Reading the interface of a minibinder against a nitrilase-family protein

The starting design is a 68-residue minibinder that lays a three-stranded sheet against its target, a Veillonellaceae protein annotated as nitrilase/cyanide hydratase and apolipoprotein N-acyltransferase. All structures and binding outcomes here are computed predictions, not laboratory measurements.

Target sequence: MHGFSPAKEDQYFASGTHTTHFELDGIPCSTVICYDIRFPELVRMAALSNTELLFVPAQWPTMRLRHWQVLNEVRAIENQLFLCAVNGCGAVGRVQSTGHSAVYDPWGTNLLEMDTREGISSVDIDLTVVEDIRNKINIFRDRKPELYKL

Starting binder sequence: QDEDDGGRVAHLRVRLYQMRVNGDDLDSPVVRIELIPLDPNDEEELDDEVEYPNATSLVVTLAELRRR

The predicted pose of the binder on its target:
């Protein structure tokens, strides 16, 4: 029987930070929430903590759908990780959430794309490919952070 | 660091719940993701209507999504 305990919390994700790091049966995972996907620095910090599986829960507006799709895809590519992006759908007040929940692999392949409707969808992933991809193009070894003065 | 390959789960079914949110209850769960460890030697079919005892749920409330 295997349990999972993200950051010593129960089924609710509650955080005082922009990111949370946790393990799932030895798999290093992180979460960034909604608007935070706009900040490559936050996702890179998760990747530098050896994250292989990133979750992006959101209520992302229909008006910005292209940003949702492009940002999630590029974060998976540039950090060589699996990314599970989960959006809401329907209206809350004046804001229409667009759905289009998705899963990307570390090459940015779209493994799962949902439409605008409420629903459940699944995909199977093989996390062993993360190490293989990082060894093939080892961006983390090749970074020169002393040159990236921010 | 999780560099030990000898016992970690490597294969997962990721189940995404794309949910309609009704109302302004800040404690309402509004995003749910289930993570189901797969055993490559276990050929049991997974069914959307079946609860899996080894699944882990990640649940996010409206309050958590709106935090600034």

The binder's first strand pairs, backbone to backbone, with the target's Gly119 to Ile125. Binder Leu12, Val14 and Leu16 face hydrophobic target residues, while Gln18 hydrogen-bonds into neighbouring loops. The other strands cover target Leu24, Phe55, Pro57 and Val86, and a helix rests beside them. Each variant is built on the best design so far, called the reference, and compared with it. Its substitutions carry forward only if it ranks higher.

The thing to know about Val9Arg/Leu35Tyr/Thr61Ile is that it weakens the predicted interaction. Binder position 9 loses its backbone hydrogen bond to target Asp25. Tyr35 bonds to that aspartate but gives up leucine's packing against target Leu24 and Phe55, plausibly a poor exchange of buried hydrophobic surface for a polar contact. Position 61 makes no lasting contact either way.

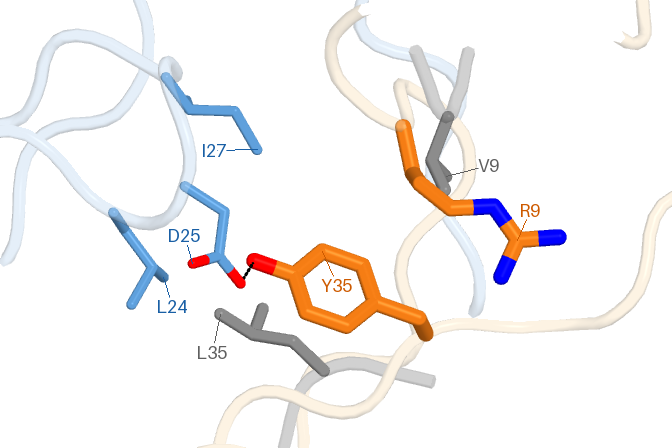
Leu35Tyr and Val9Arg near target Leu24, Asp25 and Ile27, with the old binder overlaid on the new pose, old side chains gray, new ones orange and target residues blue. Throughout, dashed lines are the polar contacts of just the one model drawn; some don't hold up in repeat predictions, and the text doesn't count them.

With Val31His/Ile33Arg/Leu58Asp applied, binding is predicted to fall sharply. The original side chains together cover a hydrophobic patch that includes target Phe22, Phe55, Pro57 and Val86. None of their polar replacements holds a contact, and the binder shifts. Burying such groups without partners is costly, which probably explains the retreat.

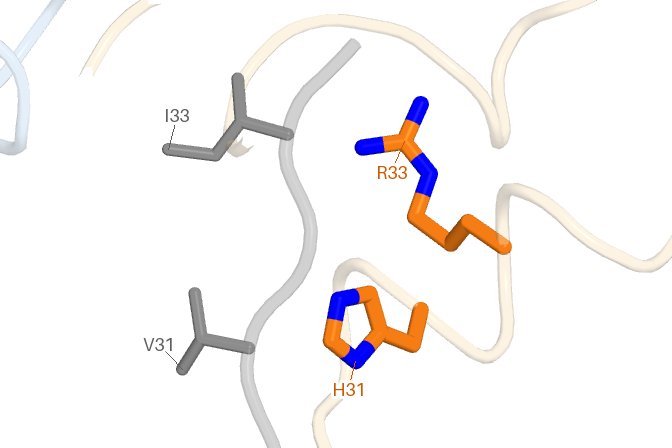
Ile33Arg and Val31His, with the old binder overlaid on the new pose and no target residue near enough to draw.

What Gln18Arg/Leu58Phe/Val59Gln does to modelled binding is reduce it. Arg18 gains a salt bridge to target Asp115 but loses glutamine's hydrogen bonds to target His100 and Ser101, and nearby binder Leu16 sheds some packing. Phe58 keeps only target Phe55, while Gln59 leaves target Tyr12. Arginine may be too long to use this pocket as glutamine does.

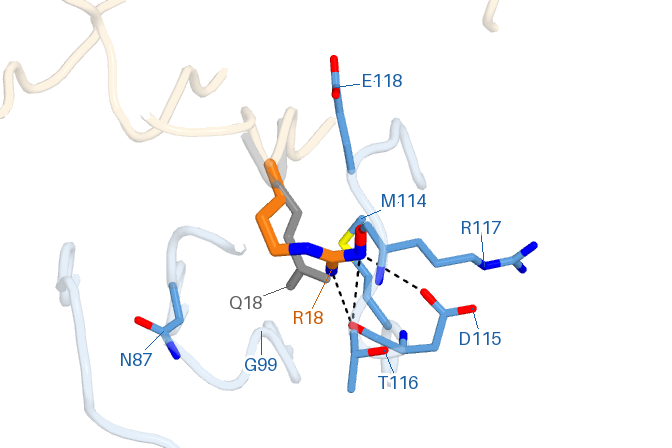
Gln18Arg among target Gly99, Met114, Asp115 and Arg117.

Asp2Tyr/Arg20Glu/Val59Glu appears inconsequential for predicted binding. Glu20 retains the backbone hydrogen bond to target Glu118 and adds packing on target Cys89, though it brings like charges together. Glu59 loses target Tyr12, and position 2 stays off the interface. These contacts may be peripheral, or the gains and losses may cancel.

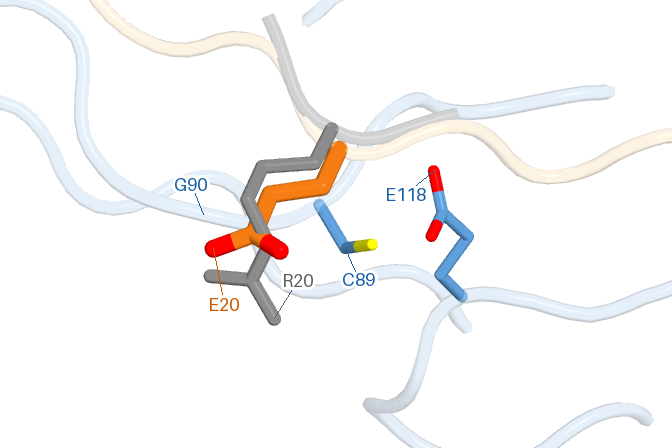
Arg20Glu beside target Cys89, Gly90 and Glu118.

Ala10Gly/Asn54Gly/Glu64Thr leaves the computed interaction about where it was. Gly10 keeps the bond to target Leu127, which runs through the backbone and needs no side chain. Gly54 gives up only a glancing contact. Thr64 hydrogen-bonds to target Glu9 and rests on target Phe13, without evident net benefit.

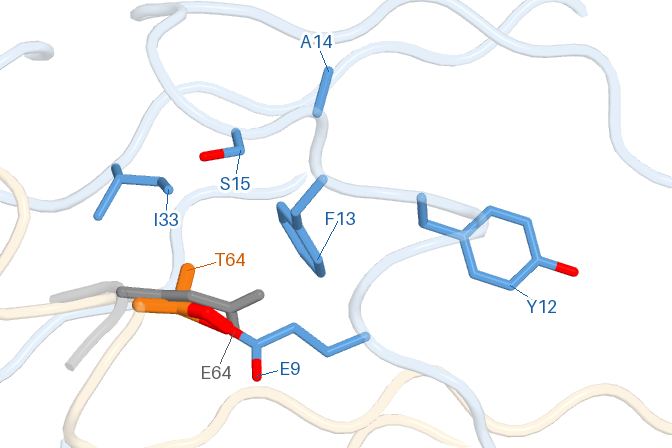
Glu64Thr near target Glu9, Tyr12 and Phe13.

With Glu3Leu/Arg13Tyr/Val14Trp, predicted binding is greatly reduced. Tyr13 sacrifices a salt bridge to target Asp124. Trp14 reaches beyond valine's partners, target Cys84 and Ile125, to others including Leu53, Phe55 and Phe82, while binder Arg8 and Val9 lose contacts. The large ring may be crowding the interface, so more contact need not mean better fit. Leu3 stays clear of the target.

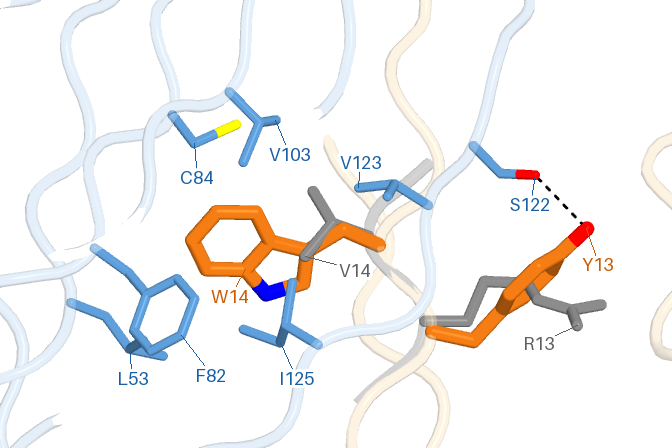
Val14Trp and Arg13Tyr with target Leu53, Phe82, Cys84, Ser122 and Ile125.

Val9Arg/Leu16Ile/Gln18His does essentially nothing to modelled binding. His18 preserves most of glutamine's hydrogen bonds, including those to target Ser101, Asp115 and Arg117, and Ile16 remains against target Val86 and Met114. Both seem to conserve the necessary chemistry. Arg9 keeps its backbone bond to target Asp25 this time, suggesting that arginine alone does not explain its earlier loss.

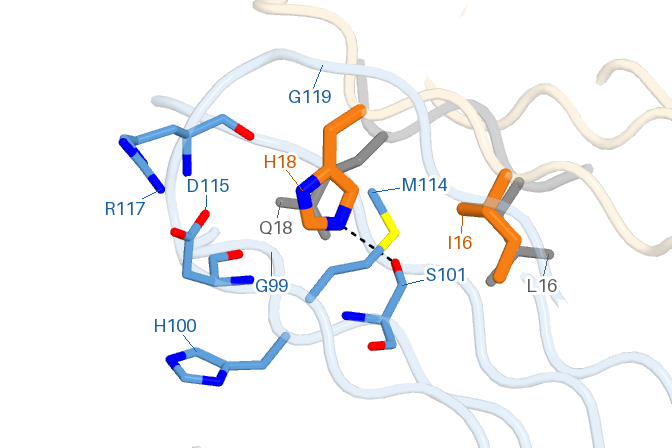
Gln18His and Leu16Ile near target Ser101, Met114, Asp115 and Arg117.

Gln18Phe/Arg20His/Glu64Gln appears detrimental to predicted binding. Phe18 resembles histidine in shape, but its ring cannot hydrogen-bond, so only the backbone link to target Gly119 survives from the polar network. Binder Leu16 also loses packing. With little changing at positions 20 and 64, the pocket's unsatisfied polar groups are the likelier cause.

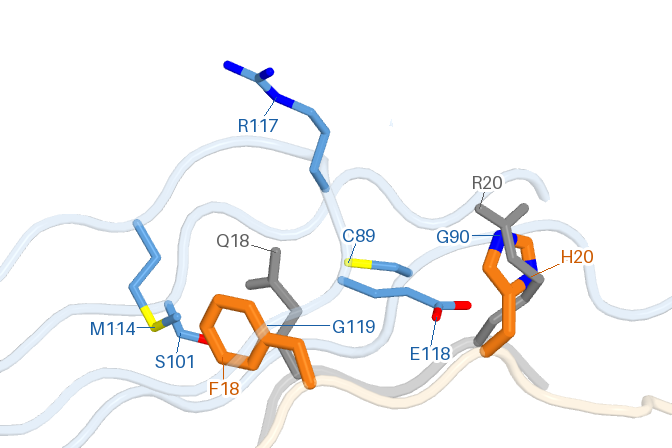
Gln18Phe and Arg20His near target Cys89, Ser101, Met114 and Glu118.

The thing to know about Ala10Thr/Val31Ala/Leu35Val is that it strengthens the predicted interaction. Thr10 adds packing on target Thr128. The smaller Ala31 still meets target Val86, and Val35 retains target Leu24 and Phe55. Trimming these side chains while keeping them hydrophobic may let the sheet settle more comfortably, though the contributions cannot be separated. This variant becomes the reference.

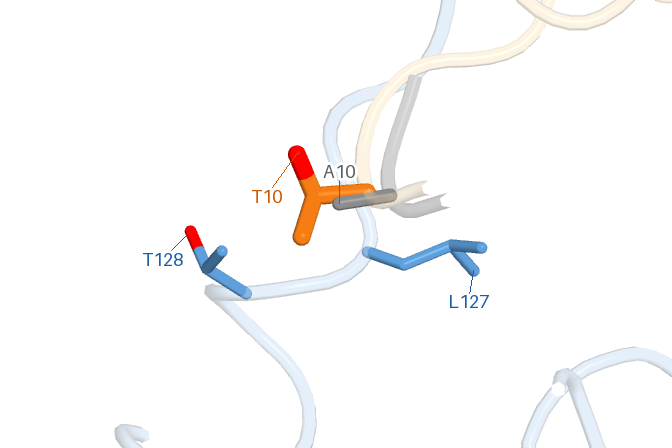
Ala10Thr beside target Leu127 and Thr128.

With Val14Phe/Leu58Asp/Arg68Glu applied, binding is expected to weaken. Phe14, like tryptophan, spreads onto target Leu53 and Phe55 and may overfill its site. Asp58 abandons target Phe22 and Phe55 for the target's Phe4 and Ser5, and Glu68 forfeits a salt bridge to target Asp36. Any of these could contribute.

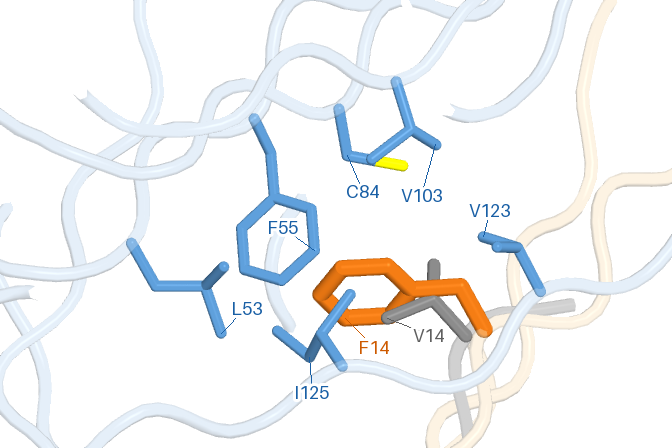
Val14Phe among target Leu53, Phe55, Cys84, Val103 and Ile125.

What Glu64Leu/Leu65Val/Arg67Ile does to computed binding is lower it. Leu65 bridges target Ile33, Ala58 and Gln59 in the reference, whereas the shorter valine holds none of them. Leu64 finds target Ala14, and Ile67 loses only a faint contact. The helix seems to need some reach at position 65.

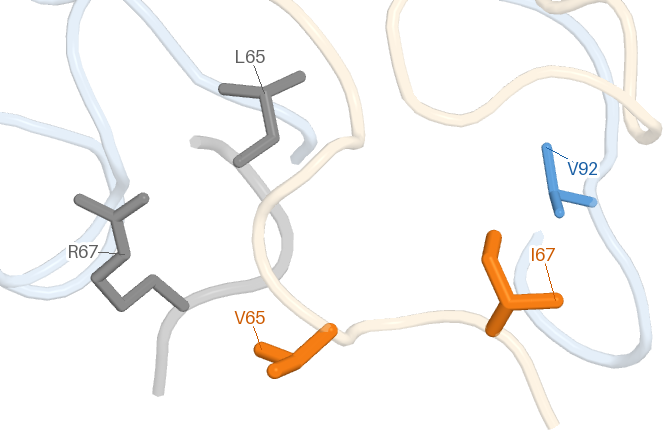
Leu65Val and Arg67Ile with target Val92, the old binder overlaid on the new pose.

Thr10Arg/Ser57Gly/Leu58Ile appears beneficial to predicted binding. Arg10 keeps the backbone bond to target Leu127 and adds salt bridges to target Glu52 and Glu131, the latter also engaged by binder Arg8. Ile58 maintains the packing on target Phe22 and Phe55, while Gly57 just grazes target Leu24. Charge complementarity is the most visible explanation, although it is not tested alone. These substitutions join the earlier ones in the new reference.

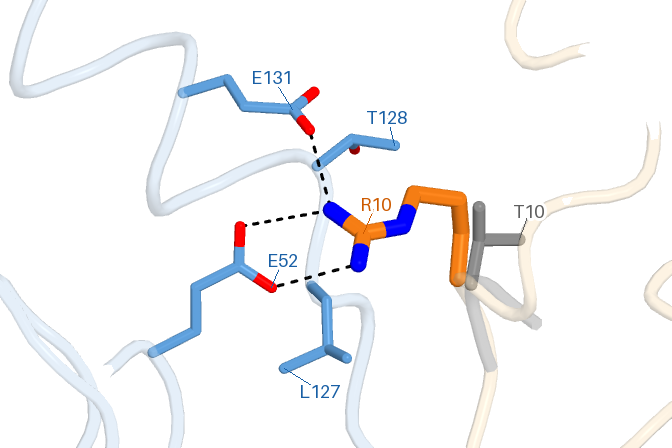
Thr10Arg with target Glu52, Leu127, Thr128 and Glu131.

Gln18Asn/Leu46Ile/Ile58Leu leaves the modelled interaction essentially unchanged. The shorter Asn18 still hydrogen-bonds to target Ser101, Asp115 and Arg117, though no longer to His100. Ile46 extends its packing from target Ser122 to Val123 and Asp124. Leu58 stays on target Phe55 and swaps the target's Phe22 for Thr31. Each site keeps its chemical character.

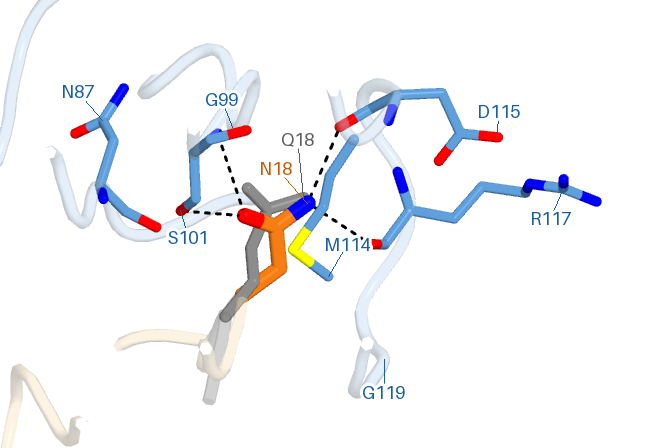
Gln18Asn among target Gly99, Ser101, Met114, Asp115 and Arg117.

With Gln18Asn/Ile58Leu/Val60Thr, predicted binding is reduced. Asn18 behaves as before, Leu58 covers target Phe22 and Phe55, and Thr60 retains valine's contact with target Pro57. The difference from the previous variant could be a hydroxyl at a hydrophobic site, or the absence of Ile46. The contacts do not settle it.

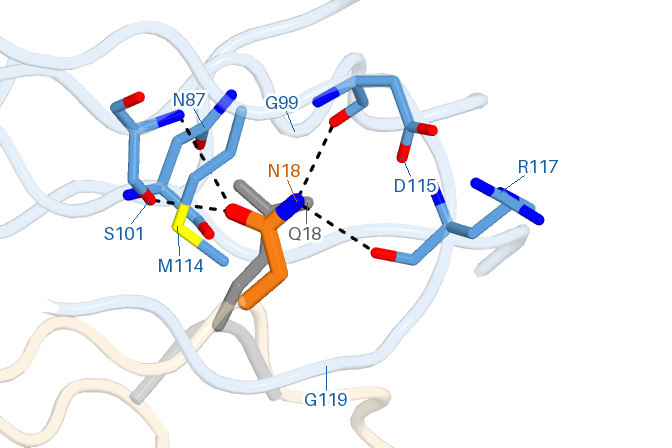
Gln18Asn near target Asn87, Ser101, Asp115 and Gly119.

What Asp5Leu/Val9Trp/Leu62Tyr does to expected binding is weaken it. Trp9 only brushes target Ile27, against which valine sits snugly, and binder Arg8 and Arg10 both lose their salt bridges to target Glu131. The bulky ring may disturb this loop. Leu5 has no lasting contact, and Tyr62 remains marginal.

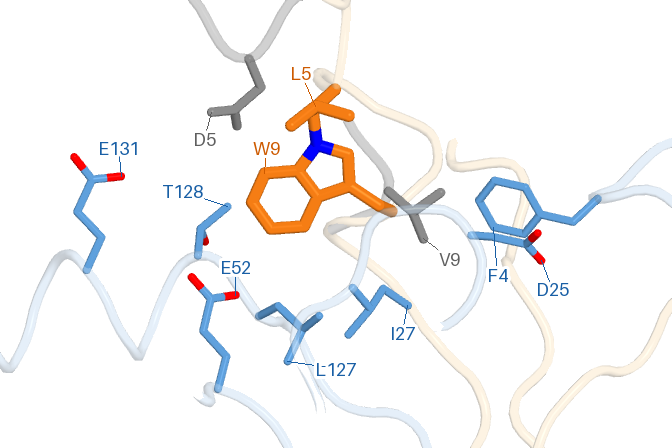
Val9Trp and Asp5Leu near target Asp25, Ile27, Glu52 and Glu131.

Val14Leu/Pro37Ala/Glu64Val appears strongly detrimental to predicted binding. Leu14 reaches further than valine, to target Leu53 and Val103, but the pose shifts and binder Leu16 loses target Ala102 and Met114. Positions 37 and 64 give up only slight contacts, although removing proline could affect the binder's shape. Every enlargement at position 14 accompanies a decline, suggesting a tight space.

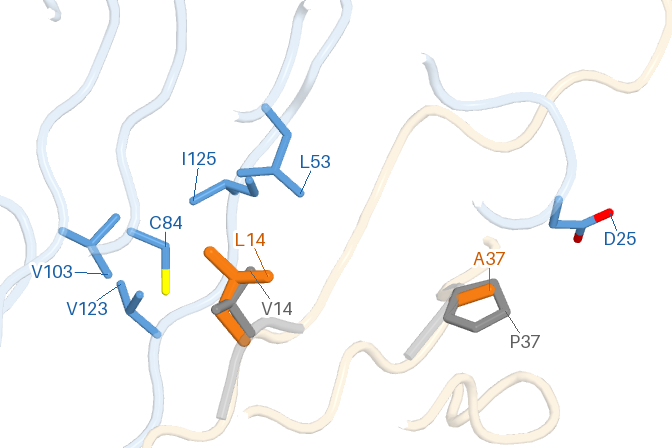
Val14Leu and Pro37Ala with target Asp25, Leu53, Cys84, Val103 and Ile125.

Arg20Gln/Thr56Ser/Leu65Trp leaves predicted binding much the same. Trp65 keeps all of leucine's partners and adds target Cys34, so this site apparently has room. Ser56 still meets target Leu24, and Gln20 makes a backbone bond to target Glu118. The salt bridges to target Glu131 disappear, so either the gains offset them or they are not essential.

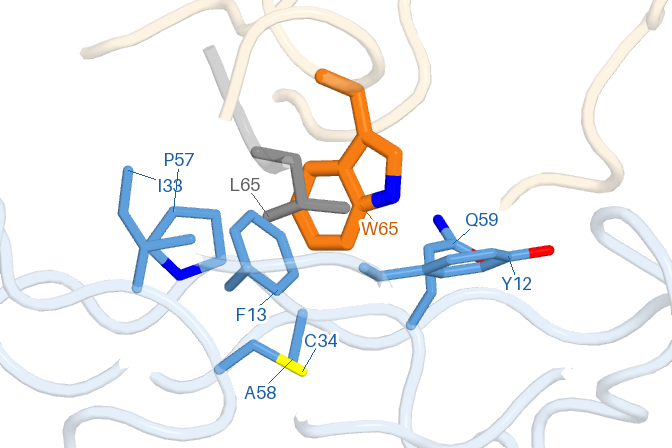
Leu65Trp against target Ile33, Cys34, Pro57, Ala58 and Gln59.

With Val9Ala/Leu12Met/Leu65Glu applied, modelled binding drops steeply. Met12 reproduces leucine's contacts, but Ala9 no longer reaches target Ile27, and the bridges to target Glu131 are lost. Glu65 leaves target Pro57, Ala58 and Gln59 and scarcely meets target Ile33. Together with the valine and tryptophan variants, this suggests that position 65 needs both reach and hydrophobicity.

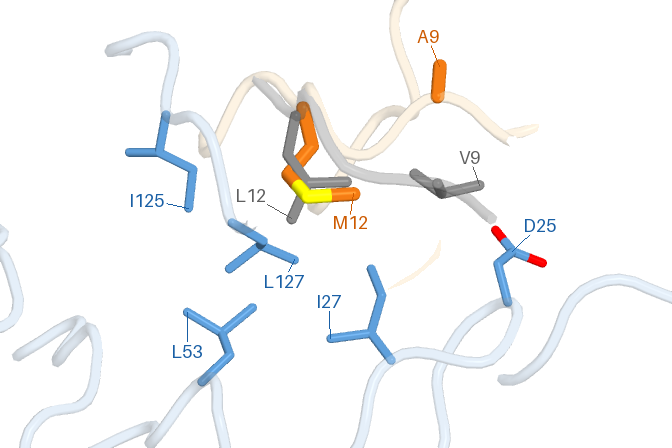
Leu12Met and Val9Ala near target Ile27, Leu53, Ile125 and Leu127.

The best design overall is the reference carrying Ala10Arg/Val31Ala/Leu35Val/Ser57Gly/Leu58Ile relative to the start. It is predicted to bind better than the starting design, and its interface is modelled with confidence.

Final binder sequence: QDEDDGGRVRHLRVRLYQMRVNGDDLDSPVARIEVIPLDPNDEEELDDEVEYPNATGIVVTLAELRRR

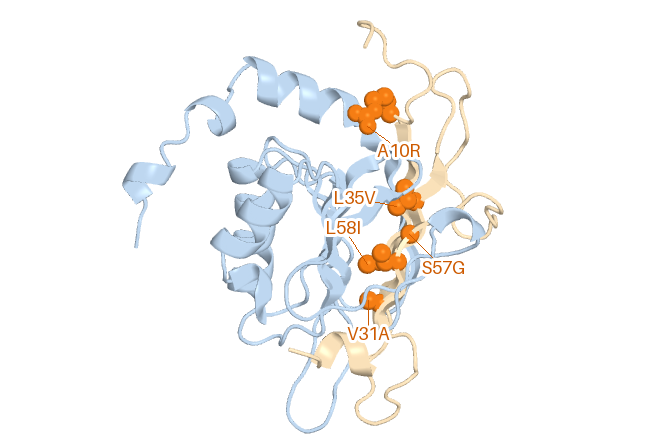
The final complex, with the target pale blue, the binder pale orange and the side chains that differ from the start shown as orange spheres.

The predictions favor a binder that pairs its first strand with the target's Gly119 to Ile125 and fits the adjoining surface without overfilling it. That means leucine-sized hydrophobic side chains at binder positions 12 and 16, valine at 14, and a compact hydrogen-bonding residue at 18, where glutamine serves and histidine or asparagine can be tolerated. Over target Phe22, Leu24, Phe55, Pro57 and Val86, they favor small or medium aliphatic residues at binder positions 31, 33, 35, 58 and 60. Position 65 suits leucine and accommodates tryptophan. At the rim, the favored design keeps Val9 against target Ile27, with Arg10 facing target Glu52 and Glu131 and Arg13 facing target Asp124.

The changes to avoid, on these predictions, are extra bulk at binder position 14, phenylalanine or arginine at 18, charge on the hydrophobic face of the sheet, and a short or acidic side chain at 65. Because the substitutions come in groups, these preferences are inferences, firmest where several variants agree.